The target is a DUF3102 domain-containing protein from Cyanophyceae.

Target sequence: MTGRLNKLQQDLKNIETEVANLAERMREKYRIYLDLLGESLYKQAIGAVYYICTRYYGGEFLALSHSNRQKLQEEIKALGQEAKASLQQLGEQSFDRGTFSGVGFSKSPAETKNTPDFLKLFLNKPENIAATGEINNPDILLYCCRVLEKNCIEILNHLSKQINQQLQKAYILPPYLPSQIIDMAIQAGEEGQSLGGGNNMLNILVEAKNPEPEEEKDEDEDEDDGDDHDFSSGKVTKVTAIHLRMAELEFADTRLSVERNQIRSLWEQLNRLGKQYYHLRKEYTIAQAEAAWRSSWYD

Starting minibinder: DLRVEVEFRLDEMSLEDAEREIEKEFEKALEEAENEEQRERIERIKKIFLEMAKELYKAGLDFILSMTISR

Co-folded model of the target and the binder:
Amino acid sequence: MTGRLNKLQQDLKNIETEVANLAERMREKYRIYLDLLGESLYKQAIGAVYYICTRYYGGEFLALSHSNRQKLQEEIKALGQEAKASLQQLGEQSFDRGTFSGVGFSKSPAETKNTPDFLKLFLNKPENIAATGEINNPDILLYCCRVLEKNCIEILNHLSKQINQQLQKAYILPPYLPSQIIDMAIQAGEEGQSLGGGNNMLNILVEAKNPEPEEEKDEDEDEDDGDDHDFSSGKVTKVTAIHLRMAELEFADTRLSVERNQIRSLWEQLNRLGKQYYHLRKEYTIAQAEAAWRSSWYD
Amino acid sequence: DLRVEVEFRLDEMSLEDAEREIEKEFEKALEEAENEEQRERIERIKKIFLEMAKELYKAGLDFILSMTISR
Repeated sequence: MTGRLNKLQQDLKNIETEVANLAERMREKYRIYLDLLGESLYKQAIGAVYYICTRYYGGEFLALSHSNRQKLQEEIKALGQEAKASLQQLGEQSFDRGTFSGVGFSKSPAETKNTPDFLKLFLNKPENIAATGEINNPDILLYCCRVLEKNCIEILNHLSKQINQQLQKAYILPPYLPSQIIDMAIQAGEEGQSLGGGNNMLNILVEAKNPEPEEEKDEDEDEDDGDDHDFSSGKVTKVTAIHLRMAELEFADTRLSVERNQIRSLWEQLNRLGKQYYHLRKEYTIAQAEAAWRSSWYD
Repeated sequence: DLRVEVEFRLDEMSLEDAEREIEKEFEKALEEAENEEQRERIERIKKIFLEMAKELYKAGLDFILSMTISR
């Protein structure tokens, strides 16, 4: 009995040490990745705006004065630099600051019976994040990584929103399209694989009821040749907007792909340690309960 | 891959009609889902499409909502 508890306790301690080592490796690898991501994001965001302003909305871009074209370009650069700085800051602060708000490792008894044991580590939220810097609990490490990945996506989506707002302000994107629609399309694109566009862009098909909001028309047929009018759909307009996605950034930049693969390897190691930790904790609790039962039993 | 497309014309449909068409299209996608994770993603996308329809309707815009959902 005592020997079994001592062995389980030692095995748990060994896993905690391995998790702490893995946490430091993840911290350093993510810092490197986020620096590269910021650099790549800046360049690729500018490239996507270039496509928007030349291949898709060249007429609208040419309608801007030289001064206003320069102003737009300066705003896009400033937004890209801000996002790059946010990613760098994220890399410096991650794993150091708990975003905790609960108690330790909590179970959800109502849900555990239908869930495979090894998946429970990925479904349960950590209840308490240690205030000190060492992360030796695989659930806490997993949560930190998930929060970091979510924050990356939010920074990219925020940049996409800001760029699209600048493009609308400059009349390159239709100003009558509610910005909420573009934001919802970005959100849908994060859930699905693509809304079309590719290359850090998405498409929305809309039709304005009155492209010339003011004038009532003679029936002069003013549908300008309607050659881009498609098949009696009326005046359906394809609105192409910016949507910066980590997967597309990584596909276009081999340096990011390489670092992402190394991070995946660390995630696989975390999965293995998490399964071992869960099993050892379960066995340790059983052994403690058995010992407590025996010591309490009375004939 | 699965494509979902809904076309809405304000002078021909109510918002309720557009929502019904969205539900129909997404039911087809849900029948082709391979696992529970994919089903949950499809449901979240459907919810976003329903909200987009409401905003486009408020804005007085006819619309086509389309998306490819990966397997």

Every structure and every effect on binding described here is a computational prediction, not a measurement.

The first mutant is D62S, on the binder's second strand. D62 pairs its backbone with the target's E207, which brings two negative side chains close together. For this mutant, predicted affinity rises relative to the starting design. S62 keeps the backbone hydrogen bond and still rests against E207, so relief of charge repulsion is the likely gain, even though the binder's R9 loses its salt bridge to E207. D62S becomes the incumbent, the best design so far and the base for further edits.

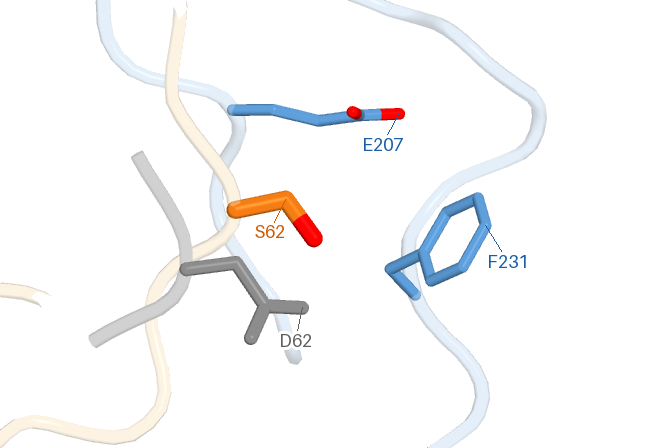
D62S beside the target's E207 and F231, with the old side chain in gray, the new one in orange and target residues in blue. Throughout, dashed lines are the polar contacts of just the one model drawn; a bond that most other predictions lack is treated as absent in the text.

Next is E51G, in the binder's second helix, where the glutamate leans on the target's M184. With E51G included, the binder is expected to underperform the incumbent. G51 only grazes M184. Glycine offers no side chain and tends to destabilize helices, and either could account for the loss.

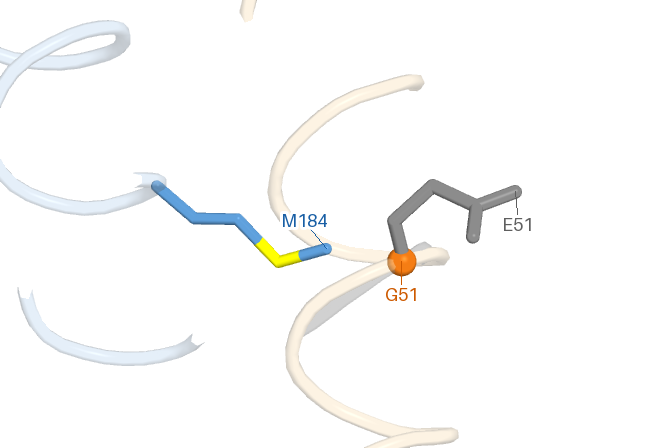
E51G near the target's M184, with the old binder laid onto the new pose.

M67G removes a second-strand methionine that lies against the target's A188 and L195. The predicted outcome is a loss of binding. G67 makes only glancing contact with target residues Q193, S194 and L195. The methionine probably supplies nonpolar packing that glycine cannot, and it stays.

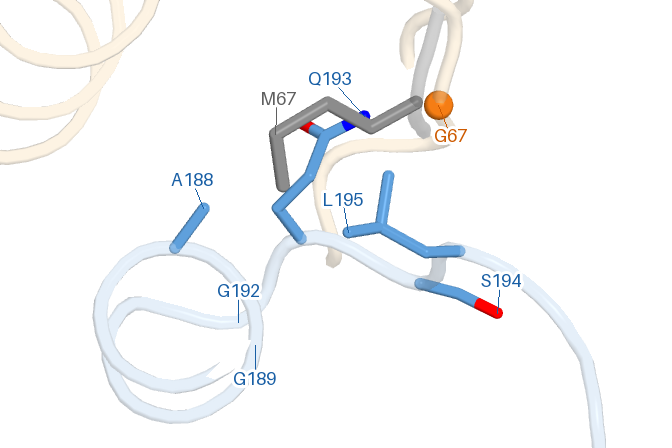
M67G among the target's A188, G192, Q193 and L195.

E7R/L10R/F49W alters the binder's first strand, the loop after it and the second helix. E7 and F49 have no steady target contact, and L10 just brushes the target's K209. The modelled outcome for binding is an improvement, and this mutant becomes the incumbent. R7 forms a salt bridge with the target's E207, R10 finds no lasting partner, and W49 skims the target's A188. The binder's M67 loses its contact with L195. Offering E207 an opposite charge is a plausible reason for the gain, but the three edits share the credit.

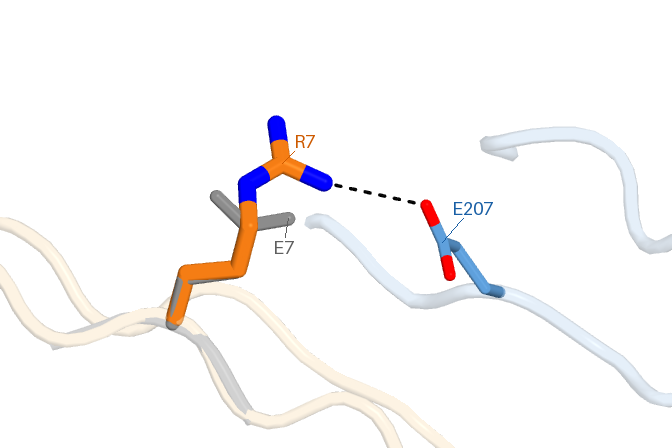
E7R and the target's E207, with the old binder laid onto the new pose.

The binder is changed by E51G again, now in a background where E51 hardly reaches the target's M184. What follows for predicted binding is impairment. G51 is just as marginal a contact, while the binder's hydrogen bonds rearrange around target residues E191 to Q193. With so little packing to lose, a less stable helix is the explanation that better fits both E51G mutants.

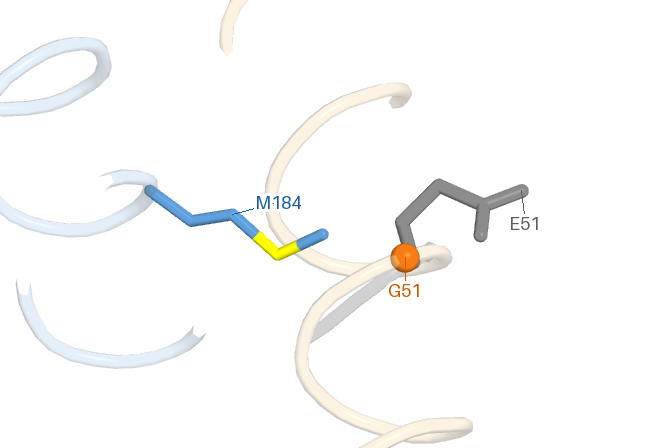
E51G beside the target's M184.

In D11E/R41M/A59V, the loop residue D11 starts with no steady partner. On the second helix, R41 hydrogen-bonds to the backbone of the target's E191 and lies against Q193, while A59 meets the target's P178. For this mutant, computed affinity falls far below the incumbent's. E11 reaches the target's K209, V59 stays on P178, and M41 touches E191 without the hydrogen bond. The binder's I64 and M67 also lose their packing on the target's L205 and A188. A disturbed second strand may contribute, though no single edit can be blamed.

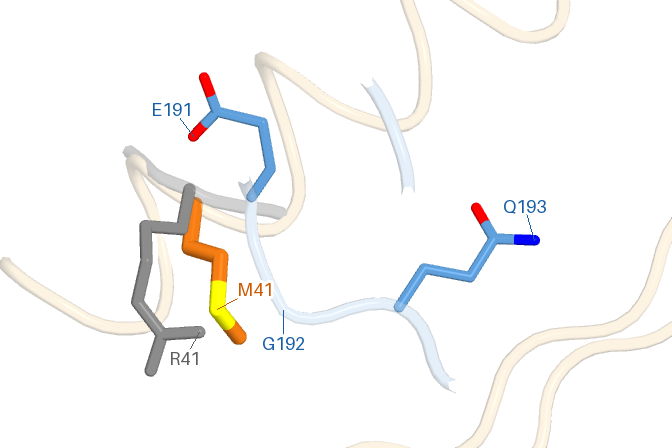
R41M with the target's E191, G192 and Q193.

D11E/L61V/S62K combines the same loop edit with changes to L61, which rests on the target's Y176, and S62, the backbone partner of the target's E207. As long as these edits are included, the binder is predicted to trail the incumbent badly. E11 has no stable contact, K62 keeps the pairing with E207, and V61 only skims the target's Y176, L177 and V206. The binder's M67 again comes off A188. Valine may be too short for this spot, and a positive charge beside E207 does not rescue the combination.

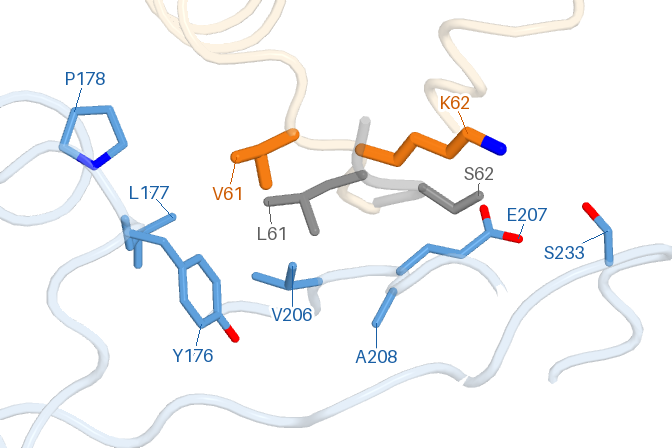
L61V and S62K near the target's Y176, L177, V206 and E207.

R9K swaps one positive loop residue for another, where the arginine lightly brushes the target's E207, H229 and S232. The predicted outcome is no real change in binding, so the incumbent stays. K9 has no steady contact, and the binder's I64 picks up the target's F231. Position 9 seems to contribute little in this pose.

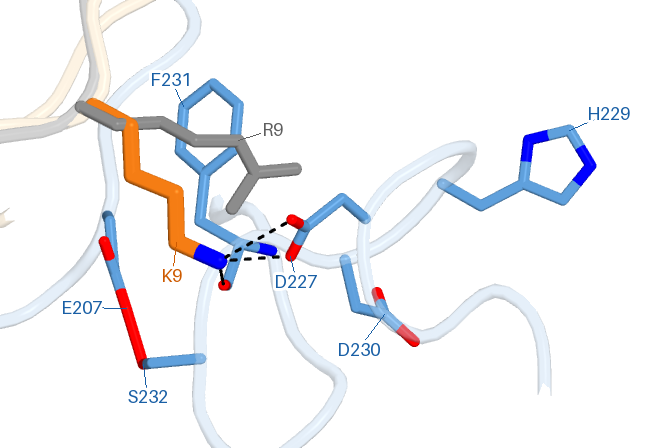
R9K with the target's E207, H229, F231 and S232.

I48K/A59Q/L61N makes three nonpolar binder residues polar or charged. I48, on the second helix, sits against the target's M184, Q187 and A188, with A59 on P178 and L61 on Y176. The computed outcome for binding is a steep decline. The mutant cannot be placed reliably on the target, so there are no new contacts to read. Burying polar groups against a largely oily surface means stripping away their water for little return, which is the likely problem.

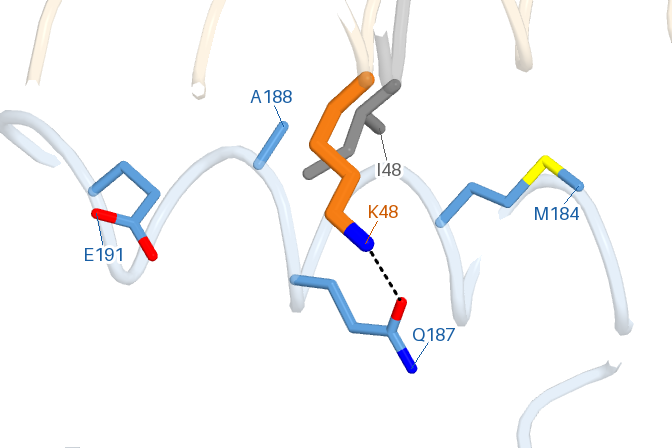
I48K and the target's M184, Q187, A188 and E191.

The binder is next changed by R7K/R41S/S70A. R7 has its salt bridge to the target's E207, R41 engages E191 and Q193, and the loop residue S70 hydrogen-bonds to the target's backbone at G192 and Q193. What follows is severe impairment of predicted binding. K7 and A70 have no steady contacts, while S41 keeps the bond to E191's backbone but leaves Q193. Weakening several attachments at once probably adds up, though their shares cannot be separated.

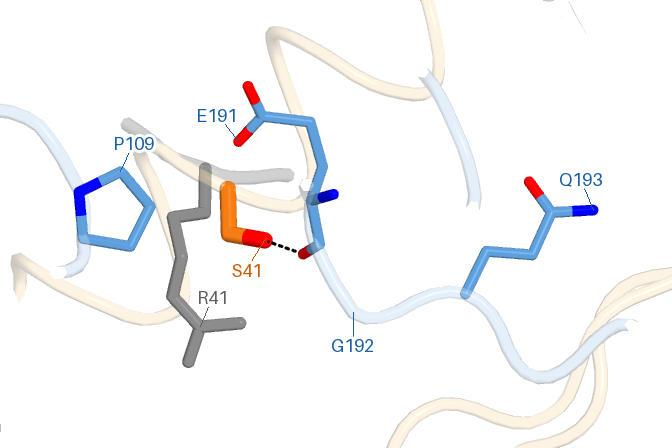
R41S with the target's P109, E191, G192 and Q193.

R9K/E55I/S70P edits the loosely engaged R9, the hydrogen-bonding S70 and the second helix's E55, which lies on the target's I181 and M184. For this mutant, predicted affinity rises, making it the new incumbent. The pose shifts: I55 settles on the target's P178 and I181, K9 meets F231, and P70 only grazes E191 and G192. Elsewhere, the binder's R41 trades its bond to E191's backbone for a salt bridge, I64 gains F231, and L61 leaves Y176. Isoleucine plausibly suits this nonpolar patch better than glutamate. R9K alone made no difference, but neither of the other edits is isolated.

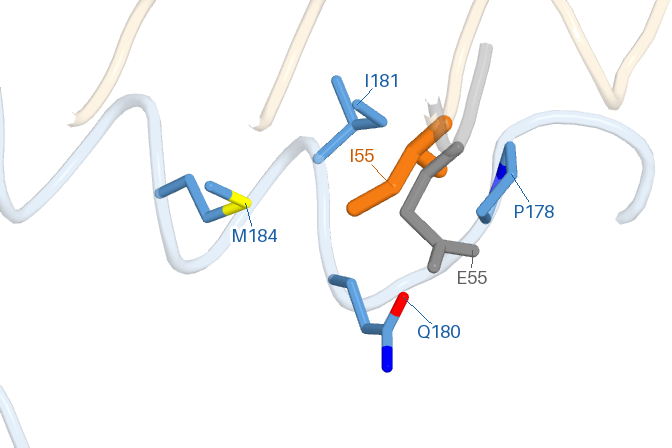
E55I against the target's P178, Q180, I181 and M184.

In R7L/M52Q/F63Y, the arginine being replaced now hydrogen-bonds to the target's H229. M52, on the second helix, nestles among the target's I181, M184 and A185, and the strand residue F63 skims L205 and V206. With these edits, the binder is expected to track the incumbent closely, and they are not kept. L7 loses H229, while Y63 makes firmer contact with V206. Q52 gives up A185 but stays on I181 and M184, adding a hydrogen bond to I181's backbone. Gains and losses may cancel, or each may be small.

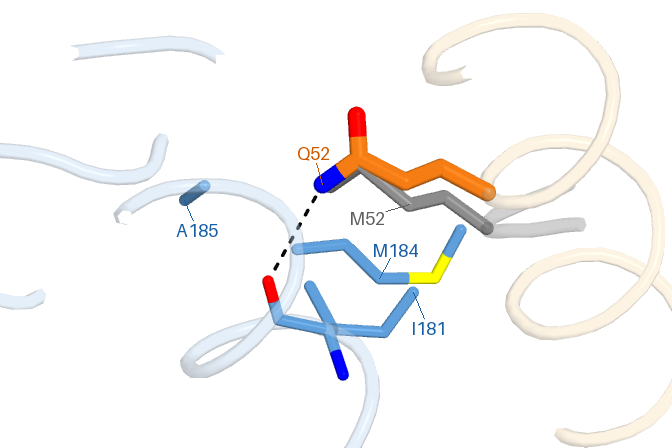
M52Q with the target's I181, M184 and A185.

D11E/M52K/I64N changes the unengaged D11, the same methionine, and I64, which pairs its backbone with the target's L205 and presses against L205 and F231. The predicted outcome is a large loss of binding, and no dependable bound arrangement emerges. A charge facing the target's nonpolar helix surface and a polar group in place of the strand's isoleucine are both plausible causes.

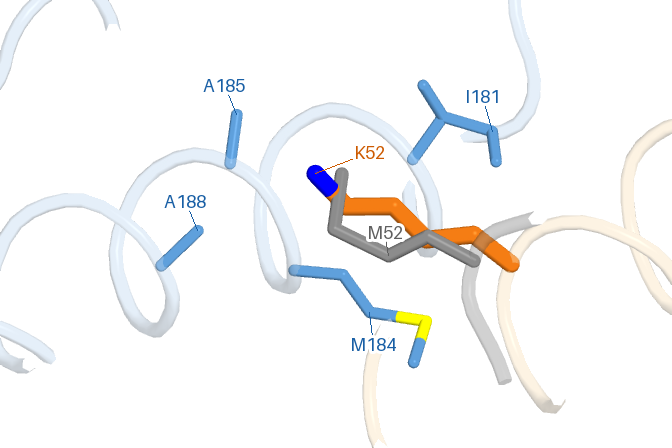
M52K with the target's I181, M184, A185 and A188.

A single edit, L56F, enlarges a second-helix leucine that touches the target's I181. The modelled outcome for binding is essentially no change. F56 keeps I181 and also reaches the target's V206. There appears to be room for a ring but no reward for it, so leucine stays.

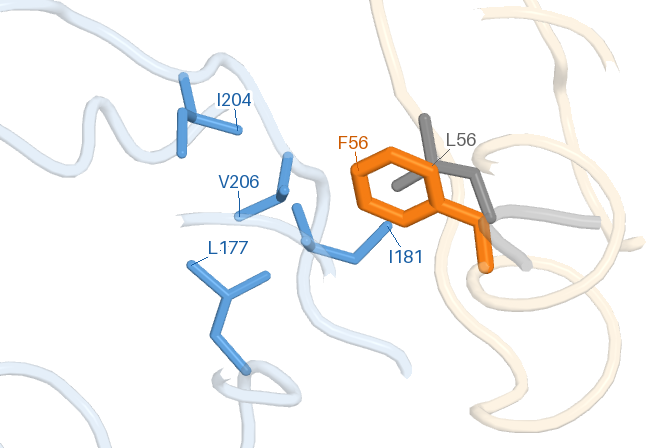
L56F among the target's L177, I181, I204 and V206.

The binder is changed by R3K/R7Y/L61F. R3, on the first strand, has no steady partner, R7 bonds to the target's H229, and L61 now rests on the target's A208. What follows for predicted binding is impairment. K3 remains unengaged, and Y7 loses H229, only brushing the target's E207 and D230. F61 spreads across the target's Y176, L177, V206 and A208. The contacts do not readily explain the decline, since F61 gains packing and the mutant carrying R7L lost H229 at no net cost.

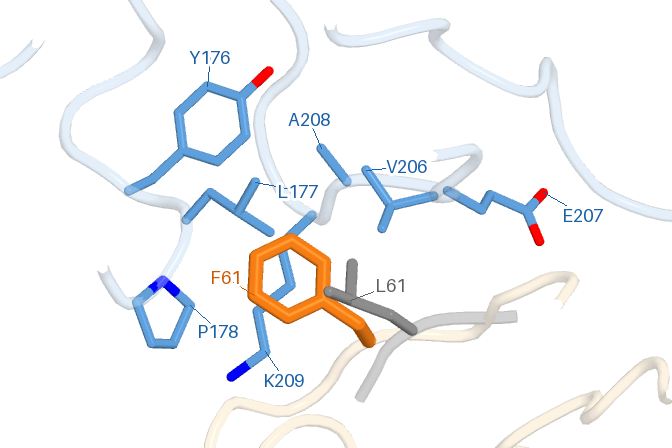
L61F with the target's Y176, L177, V206 and A208.

M67G returns, with the methionine now lying against the target's A188 and G192. For this mutant, computed affinity falls relative to the incumbent. G67 again only skims target residues Q193 to L195. The binder's I45 and W49 gain contact with Q193, but R41 loses its salt bridge to E191 and T68 its backbone bond to Q193. The methionine probably both fills space and steadies this end of the strand.

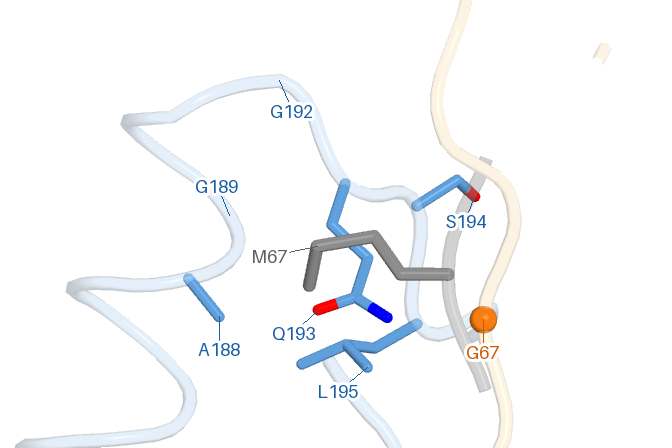
M67G beside the target's A188, G192, Q193 and L195.

The best design overall is the R9K/E55I/S70P mutant, which differs from the start by E7R/R9K/L10R/F49W/E55I/D62S/S70P and is predicted to bind far better, with a confidently modelled interface.

Final sequence: DLRVEVRFKRDEMSLEDAEREIEKEFEKALEEAENEEQRERIERIKKIWLEMAKILYKAGLSFILSMTIPR

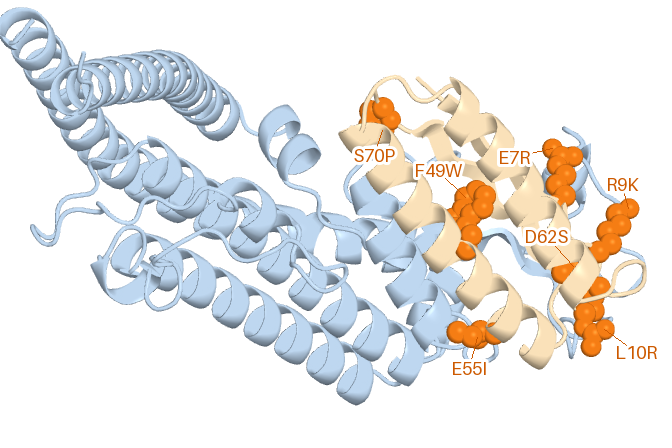
The whole final complex, with the target in pale blue, the binder in pale orange and side chains that differ from the start as orange spheres.

The predictions favor a binder that covers the target's P178, I181, M184, A185 and A188 with a mostly nonpolar helix face, here I48, M52, I55, L56 and A59. Phenylalanine is tolerated at 56, as is glutamine at 52 in one combination. Both mutants that put lysine on this face, alongside other polar edits, fare far worse.

They also favor a strand whose backbone pairs with the target's: binder S62 with E207, I64 with L205, S66 with L195 and T68 with Q193. Serine is preferred to aspartate at 62, and the best design keeps sizeable hydrophobic side chains at 61, 64 and 67. Around the edges, the binder's R41 and R44 form salt bridges with the target's E191, while R7 and K9 meet H229 and F231, although none of these is shown to be essential on its own.

The things to avoid, by these predictions, are an acid facing the target's E207, glycine at binder positions 51 or 67, and charge in the middle of the nonpolar patch. Larger side chains that add contacts do not necessarily improve predicted binding.